Minibinder variants against a STAS/SEC14 domain-containing protein

The target, a STAS/SEC14 domain-containing protein from Pseudomonadota: MVYRIATEHDYLRADVFNRETAEEAREFFDAVADSATRHHCSRILISVHSSSPMFTVERSGFLARFTSVGVDPSHKIALVADDQELHHSHEYFVLLGRLHGINVRHFRDDQSALEWFRGAR

The starting binder: LPITAPEFLRLFGRFRYYAEKGEAERAARIIEEILRRGEVSNPEIAEFARRQLQRHKEEVAARRAASGQ

In silico complex, binder last:
């Protein structure tokens, strides 16, 4: 697993490659959440590349980490993947996140996510 | 009967377990239960369950077509 986290002008960008396990996902989500908190980012783009689809959401630490970041309903978290199987797994992440009060959506490309960041909804 | 988030997690985990084991009928019954309970309590759960049920039916049909050749 390799990942990169960068602050853009008005959002945090995180890219992860070859994420295969729940332990790797936990490491990545920990790093993303820590960076978002340090930089006070209210917009977080998470792009997943060449990775295995995952349905072990609780073991990934996604809910635990992003509940503390996303307590403010004005925050927006985007999960991006162009692969169909990853996109399907992101549907489950999004549903569980939303059930826990996290403003999260999934997209197939960065452009759609950035359009959402600019929207009022 | 409404469905809670912990119940949804438990039932969906069982759906995936039986779907992966190839127990297609048992898996279908579980996701249909999630759908019925989501329809009375949570539209997002219901919409998710509808998509999962449709994918499950398509996977079963594809497996039968491949094995019937």
């Amino acid at each position: 697993m390799v990942y990169r986290i960068a602050t853009e002008h008005d959002y945090l960008r995180a890219d992860v490659f070859n994420r295969e396990t729940a332990e790797e996902a936990r490491e990545f989500f920990d790093a993303v959440a820590d960076s978002a908190t340090r930089h006070h980012c209210s917009r977080i783009l998470i792009s997943v590349h060449s990775s295995s689809p995952m349905f072990t959401v609780e073991r990934s630490g996604f809910l635990a980490r992003f509940t503390s970041v996303g307590v403010d309903p004005s925050h927006k978290i985007a999960l991006v993947a162009d692969d169909q199987e990853l996109h399907h797994s992101h549907e489950y992440f999004v549903l569980l996140g939303r059930l826990h009060g996290i403003n999260v959506r999934h997209f197939r490309d960065d452009q759609s996510a950035l359009e959402w960041f600019r929207g009022a909804r | 009967l409404p469905i809670t988030a912990p119940e949804f997690l438990r039932l969906f985990g069982r759906f995936r377990y039986y779907a992966e084991k190839g127990e297609a009928e048992r898996a279908a019954r579980i996701i249909e239960e999630i759908l019925r309970r989501g329809e009375v309590s949570n539209p997002e759960i219901a919409e998710f369950a509808r998509r999962q049920l449709q994918r499950h039916k398509e996977e079963v049909a594809a497996r039968r077509a491949a094995s019937g050749q």

All structures and changes in binding described here are computed predictions, not measurements.

What happens when the binder takes p.Arg16Trp and p.Phe48Lys, given that Arg16 rests on target Phe55 and Phe48 on target Glu91, Tyr92 and Leu95?

Prediction: The variant ranks far lower than the starting binder, which remains the parent sequence. It has no reliable placement on the target. A charged lysine probably suits the ring's largely nonpolar site poorly, though the bulky tryptophan may also contribute.

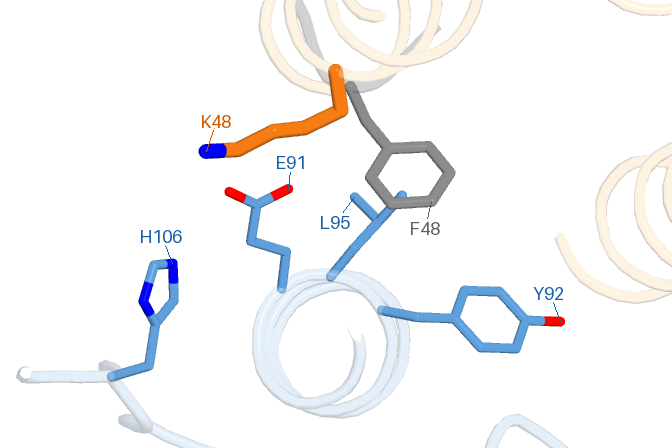
Mutation p.Phe48Lys overlaid on the parent pose, with the old side chain gray, the new one orange, and target Glu91, Tyr92, Leu95 and His106 blue. Each close-up shows one of several predicted models, with close polar atoms joined by dashes; a bond that most other predictions lack is treated as absent in the text.

What about p.Arg16Leu with p.Ile45Glu, changing the arginine beside target Phe55 and the isoleucine against target Leu95 and Leu99?

Prediction: There is a large predicted loss, and the binding geometry is uncertain. Burying a carboxylate between two leucines is likely costly, but neither mutation is tested alone.

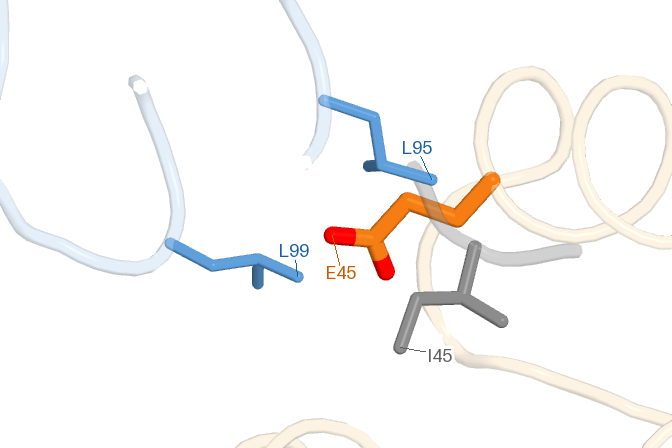
Mutation p.Ile45Glu beside target Leu95 and Leu99.

Binder Arg55 leans on and hydrogen-bonds to target His88, and forms a salt bridge with target Glu91. What does p.Arg55Val do?

Prediction: This variant is predicted to bind far more weakly. Its contacts are unresolved, but a short, nonpolar valine can supply neither polar interaction, which may explain the drop.

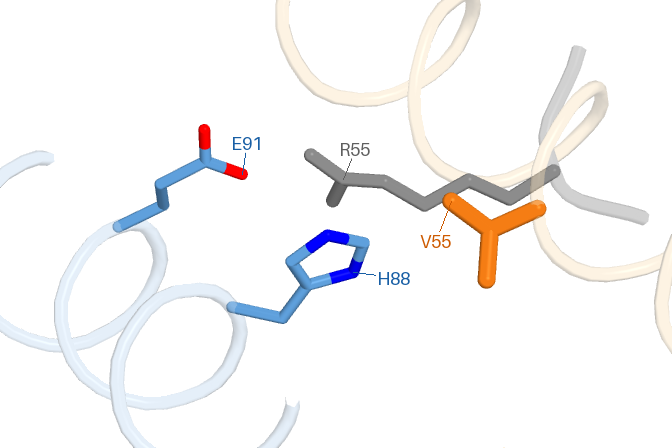
Mutation p.Arg55Val near target His88 and Glu91.

How do p.Arg16Asn and p.Glu44Tyr fare, replacing the residues that touch target Phe55 and form a salt bridge with target Arg98, respectively?

Prediction: The pair ranks much lower, with no dependable model of the complex. Asparagine may fall short of the target's ring, or tyrosine may fit badly beside its arginine.

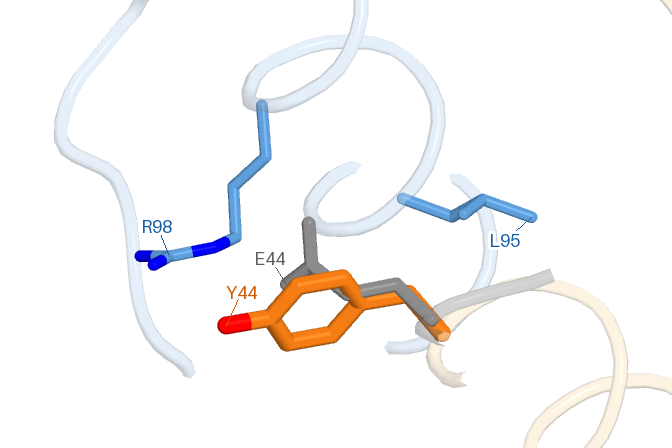
Mutation p.Glu44Tyr with target Leu95 and Arg98.

What follows from p.Glu44Asn and p.Phe48Glu, which replace the partner of target Arg98 and the ring over target Glu91, Tyr92 and Leu95?

Prediction: A predicted loss follows, though a less severe one. The new glutamate may repel target Glu91, but without trustworthy contacts the milder penalty is unexplained.

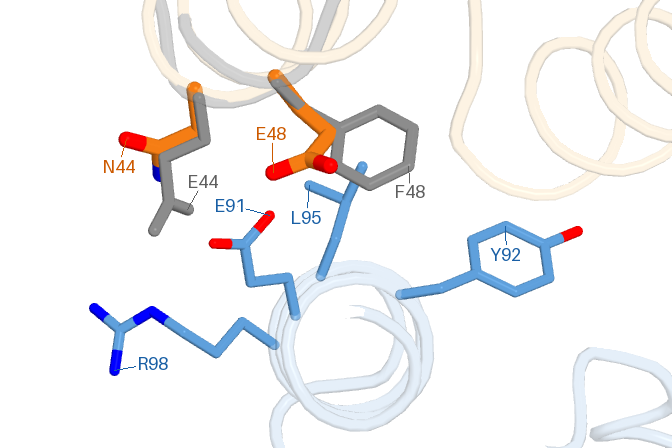
Mutations p.Phe48Glu and p.Glu44Asn overlaid on the parent pose, with target Glu91, Tyr92, Leu95 and Arg98.

Asn42, in a binder loop, only grazes target Leu99. What is the effect of p.Asn42Tyr?

Prediction: Binding is predicted to be much weaker, and no clear arrangement emerges. So slight a contact does not explain this; perhaps the loop needs asparagine's shape or lacks room for a ring.

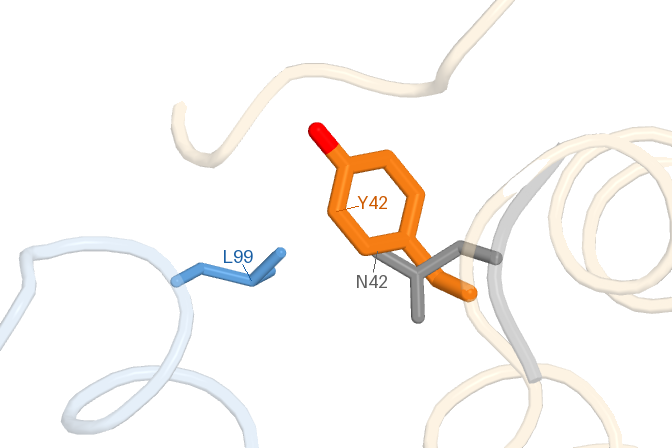
Mutation p.Asn42Tyr next to target Leu99.

Binder Phe12 and Phe48 both meet target Tyr92. What if they undergo p.Phe12Arg and p.Phe48Tyr?

Prediction: The variant ranks far lower and cannot be placed with confidence. Both mutations add polarity where the target probably prefers plain hydrophobic rings, and either could be responsible.

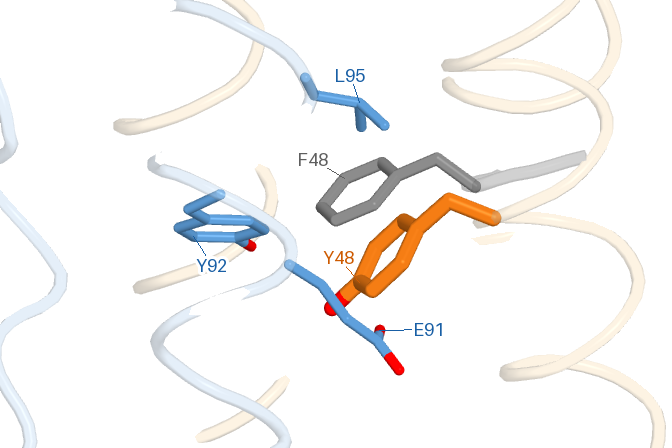
Mutation p.Phe48Tyr among target Glu91, Tyr92 and Leu95.

How does p.Ile45Ala perform, shortening the side chain that lies against target Leu95 and Leu99?

Prediction: The predicted loss is large, and the interface is left undefined. Alanine is nonpolar and favors helices, so missing bulk is the likely cause.

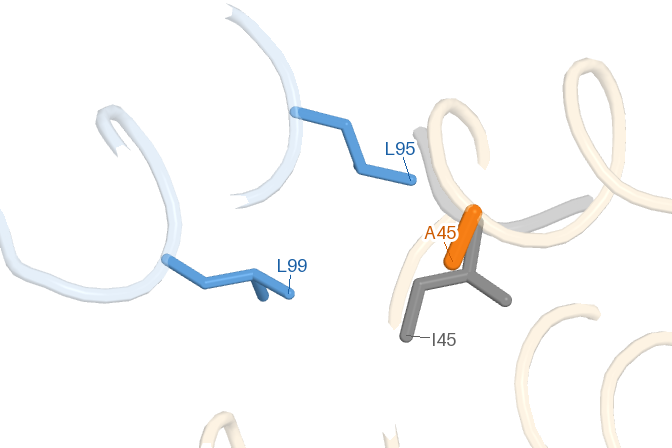
Mutation p.Ile45Ala with target Leu95 and Leu99.

How does p.Leu9Val perform, shortening the side chain in the binder's first helix that lies against target Leu96?

Prediction: It is predicted to bind far more tightly and becomes the parent sequence. Val9 still touches target Leu96. The smaller residue may fit more comfortably, but the contacts alone do not explain the gain.

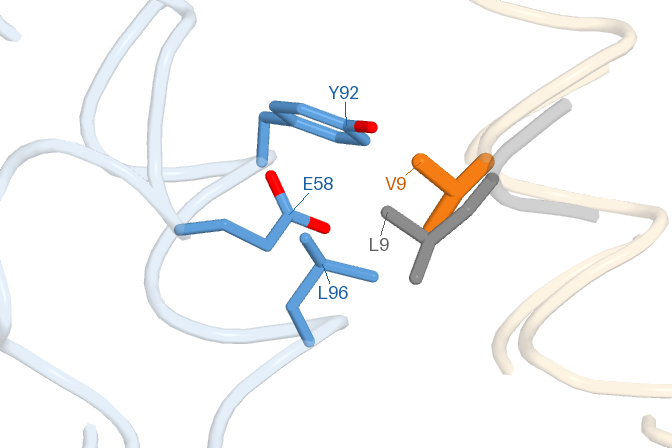
Mutation p.Leu9Val with target Glu58, Tyr92 and Leu96.

Binder Gln52 brushes target Glu91, while binder Arg55 engages target His88 and Glu91. What comes of p.Gln52Tyr with p.Arg55Gln?

Prediction: The combination ranks much lower. Both new residues touch target His88, and Gln55 keeps the hydrogen bond, but the salt bridge to target Glu91 disappears. Losing the positive charge may matter, as with valine here, although the tyrosine could share the blame.

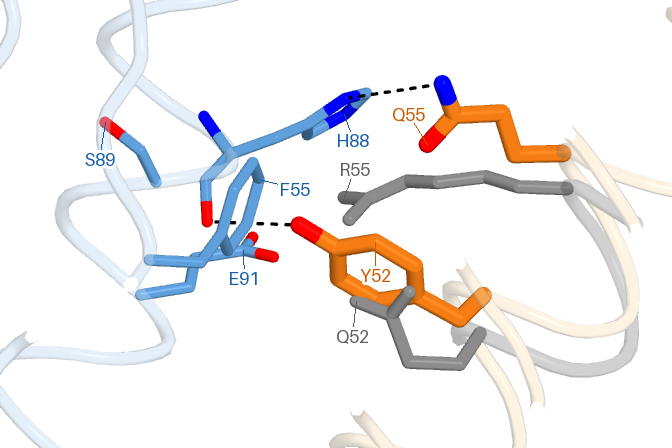
Mutations p.Arg55Gln and p.Gln52Tyr with target Phe55, His88, Ser89 and Glu91.

Binder Phe8 contacts target Tyr92, Leu95 and Leu96, and binder Glu44 pairs with target Arg98. What do p.Phe8Leu and p.Glu44Met bring?

Prediction: They bring a predicted gain, and both join the parent sequence. Leu8 touches only target Leu95, which binder Ile45 no longer reaches, and Met44 lies along target Arg98 without a salt bridge. Methionine may suit the arginine's hydrocarbon stem, or leucine may relieve crowding.

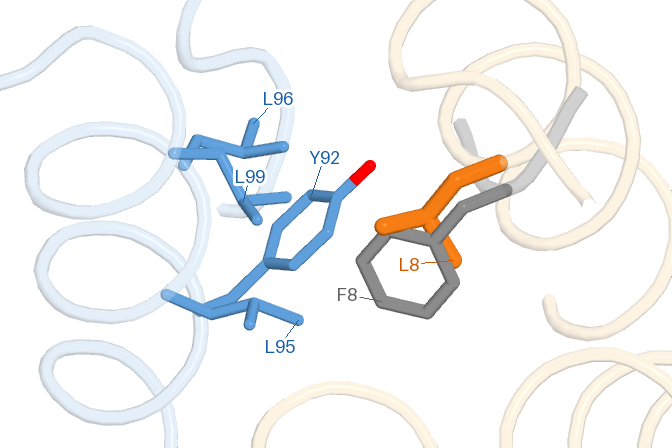
Mutation p.Phe8Leu facing target Tyr92, Leu95, Leu96 and Leu99.

What does p.Phe48Asn do by itself, at the ring that covers target Glu91, Tyr92 and Leu95?

Prediction: Much weaker binding is predicted, with no settled orientation. This single mutation shows that the position matters, presumably because a small amide cannot replace a broad nonpolar surface.

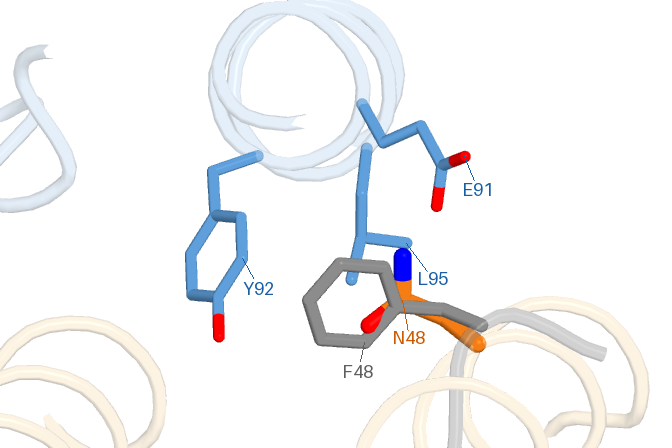
Mutation p.Phe48Asn near target Glu91, Tyr92 and Leu95.

Binder Ile45 now rests on target Leu99, and binder Arg51 forms a salt bridge with target Glu91. Where do p.Ile45Arg and p.Arg51Asn rank?

Prediction: Together they rank far lower, and their contacts cannot be assigned. Adding a charge beside leucine and removing one beside glutamate are both plausible causes.

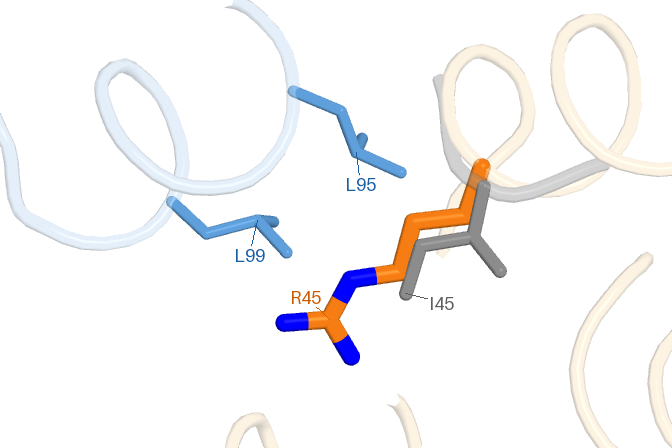
Mutation p.Ile45Arg overlaid on the parent pose, with target Leu95 and Leu99.

With binder Leu8 on target Leu95 and binder Met44 on target Arg98, what results from p.Leu8Phe and p.Met44Gln?

Prediction: The result is a large predicted loss. Phe8 again meets target Tyr92, Leu95 and Leu96, binder Ile45 regains target Leu95, and Gln44 hydrogen-bonds to target Arg98. Added contacts need not mean a better fit: the ring may crowd the interface, or the amide may be a poor substitute for methionine's nonpolar surface.

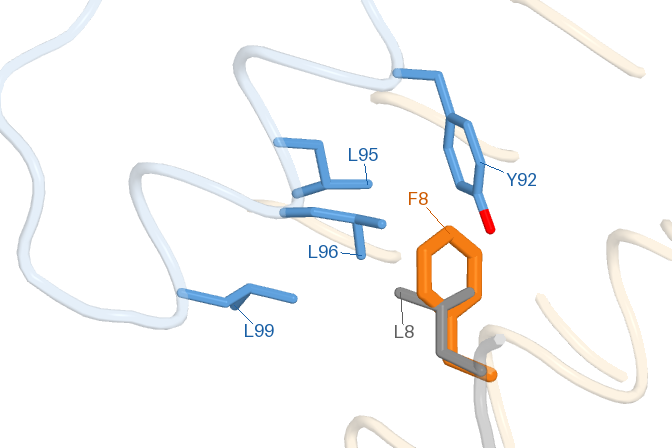
Mutation p.Leu8Phe facing target Tyr92, Leu95, Leu96 and Leu99.

What about p.Met44Gly and p.Phe48Val, where methionine meets target Arg98 and phenylalanine meets target Glu91, Tyr92 and Leu95?

Prediction: The variant is predicted to bind far more weakly, and its position on the target is unclear. Both mutations probably remove useful surface, and glycine may also loosen the binder's third helix.

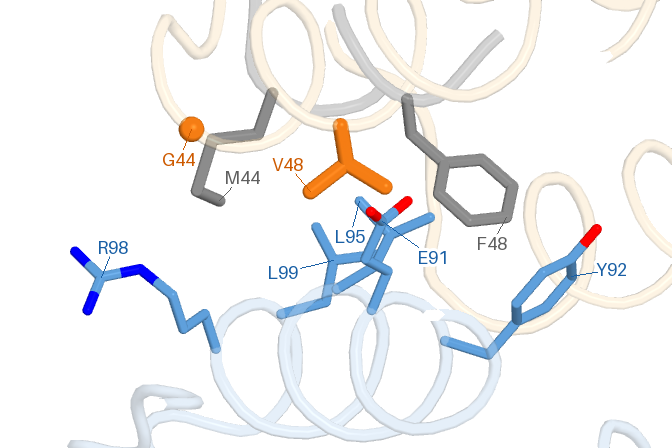
Mutations p.Phe48Val and p.Met44Gly with target Glu91, Tyr92, Leu95, Arg98 and Leu99.

Binder Phe48 lies against target Glu91, Tyr92 and Leu95, and binder Gln52 skims that glutamate. How do p.Phe48Arg and p.Gln52Asn fare?

Prediction: They rank much lower and yield no convincing complex. Arginine could in principle pair with the glutamate, but likely serves the tyrosine and leucine poorly. The shorter Asn52 may add to the cost.

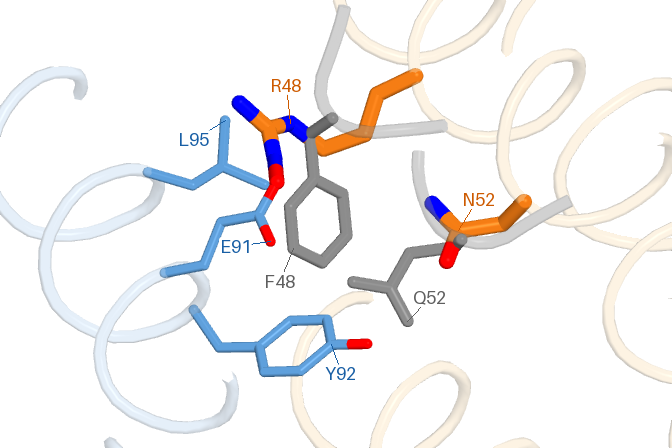
Mutations p.Phe48Arg and p.Gln52Asn beside target Glu91, Tyr92 and Leu95.

Binder Ala5 scarcely reaches target His100, and binder Arg10 has no lasting contact with the target. What happens with p.Ala5Ile and p.Arg10Glu?

Prediction: The variant ranks higher, and both mutations are kept. Ile5 nestles against target Leu99 and His100, Glu10 makes no consistent contact, and binder Leu8 loses touch with target Leu95. Isoleucine's added surface is a plausible reason, though an effect of the charge reversal cannot be excluded.

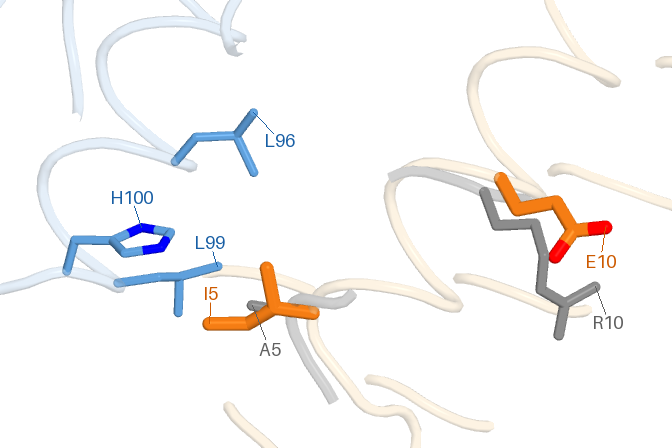
Mutations p.Ala5Ile and p.Arg10Glu with target Leu96, Leu99 and His100.

The best design carries p.Ala5Ile, p.Phe8Leu, p.Leu9Val, p.Arg10Glu and p.Glu44Met. It ranks far higher than the start, and its interface is modelled with confidence. Its sequence is: LPITIPELVELFGRFRYYAEKGEAERAARIIEEILRRGEVSNPMIAEFARRQLQRHKEEVAARRAASGQ

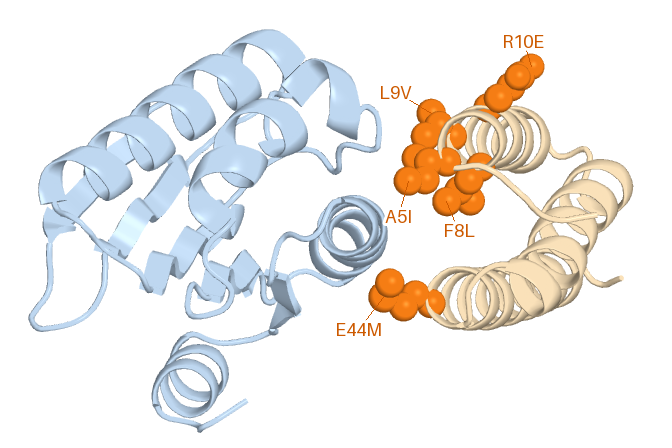
The final complex, with the target pale blue, the binder pale orange and side chains that differ from the start as orange spheres.

The predictions favor nonpolar side chains of well-matched size along the target's helical face. On the binder's third helix, that means Phe48 against target Glu91, Tyr92 and Leu95, and Ile45 against target Leu99. On its first helix, it means a compact Val9 on target Leu96, with Phe12 retained on target Phe55 and Tyr92. Ile5 by target Leu99 and His100, and Met44 by target Arg98, are also favored, though each arrives with a second mutation.

Around this core, the favored binder keeps long polar residues: Arg51 forms a salt bridge and Gln52 a hydrogen bond with target Glu91, Arg55 hydrogen-bonds to target His88, and Arg16 rests on target Phe55. The predictions argue against replacing binder Phe48 or Arg55, shrinking or charging Ile45, and putting tyrosine in place of the loop's Asn42.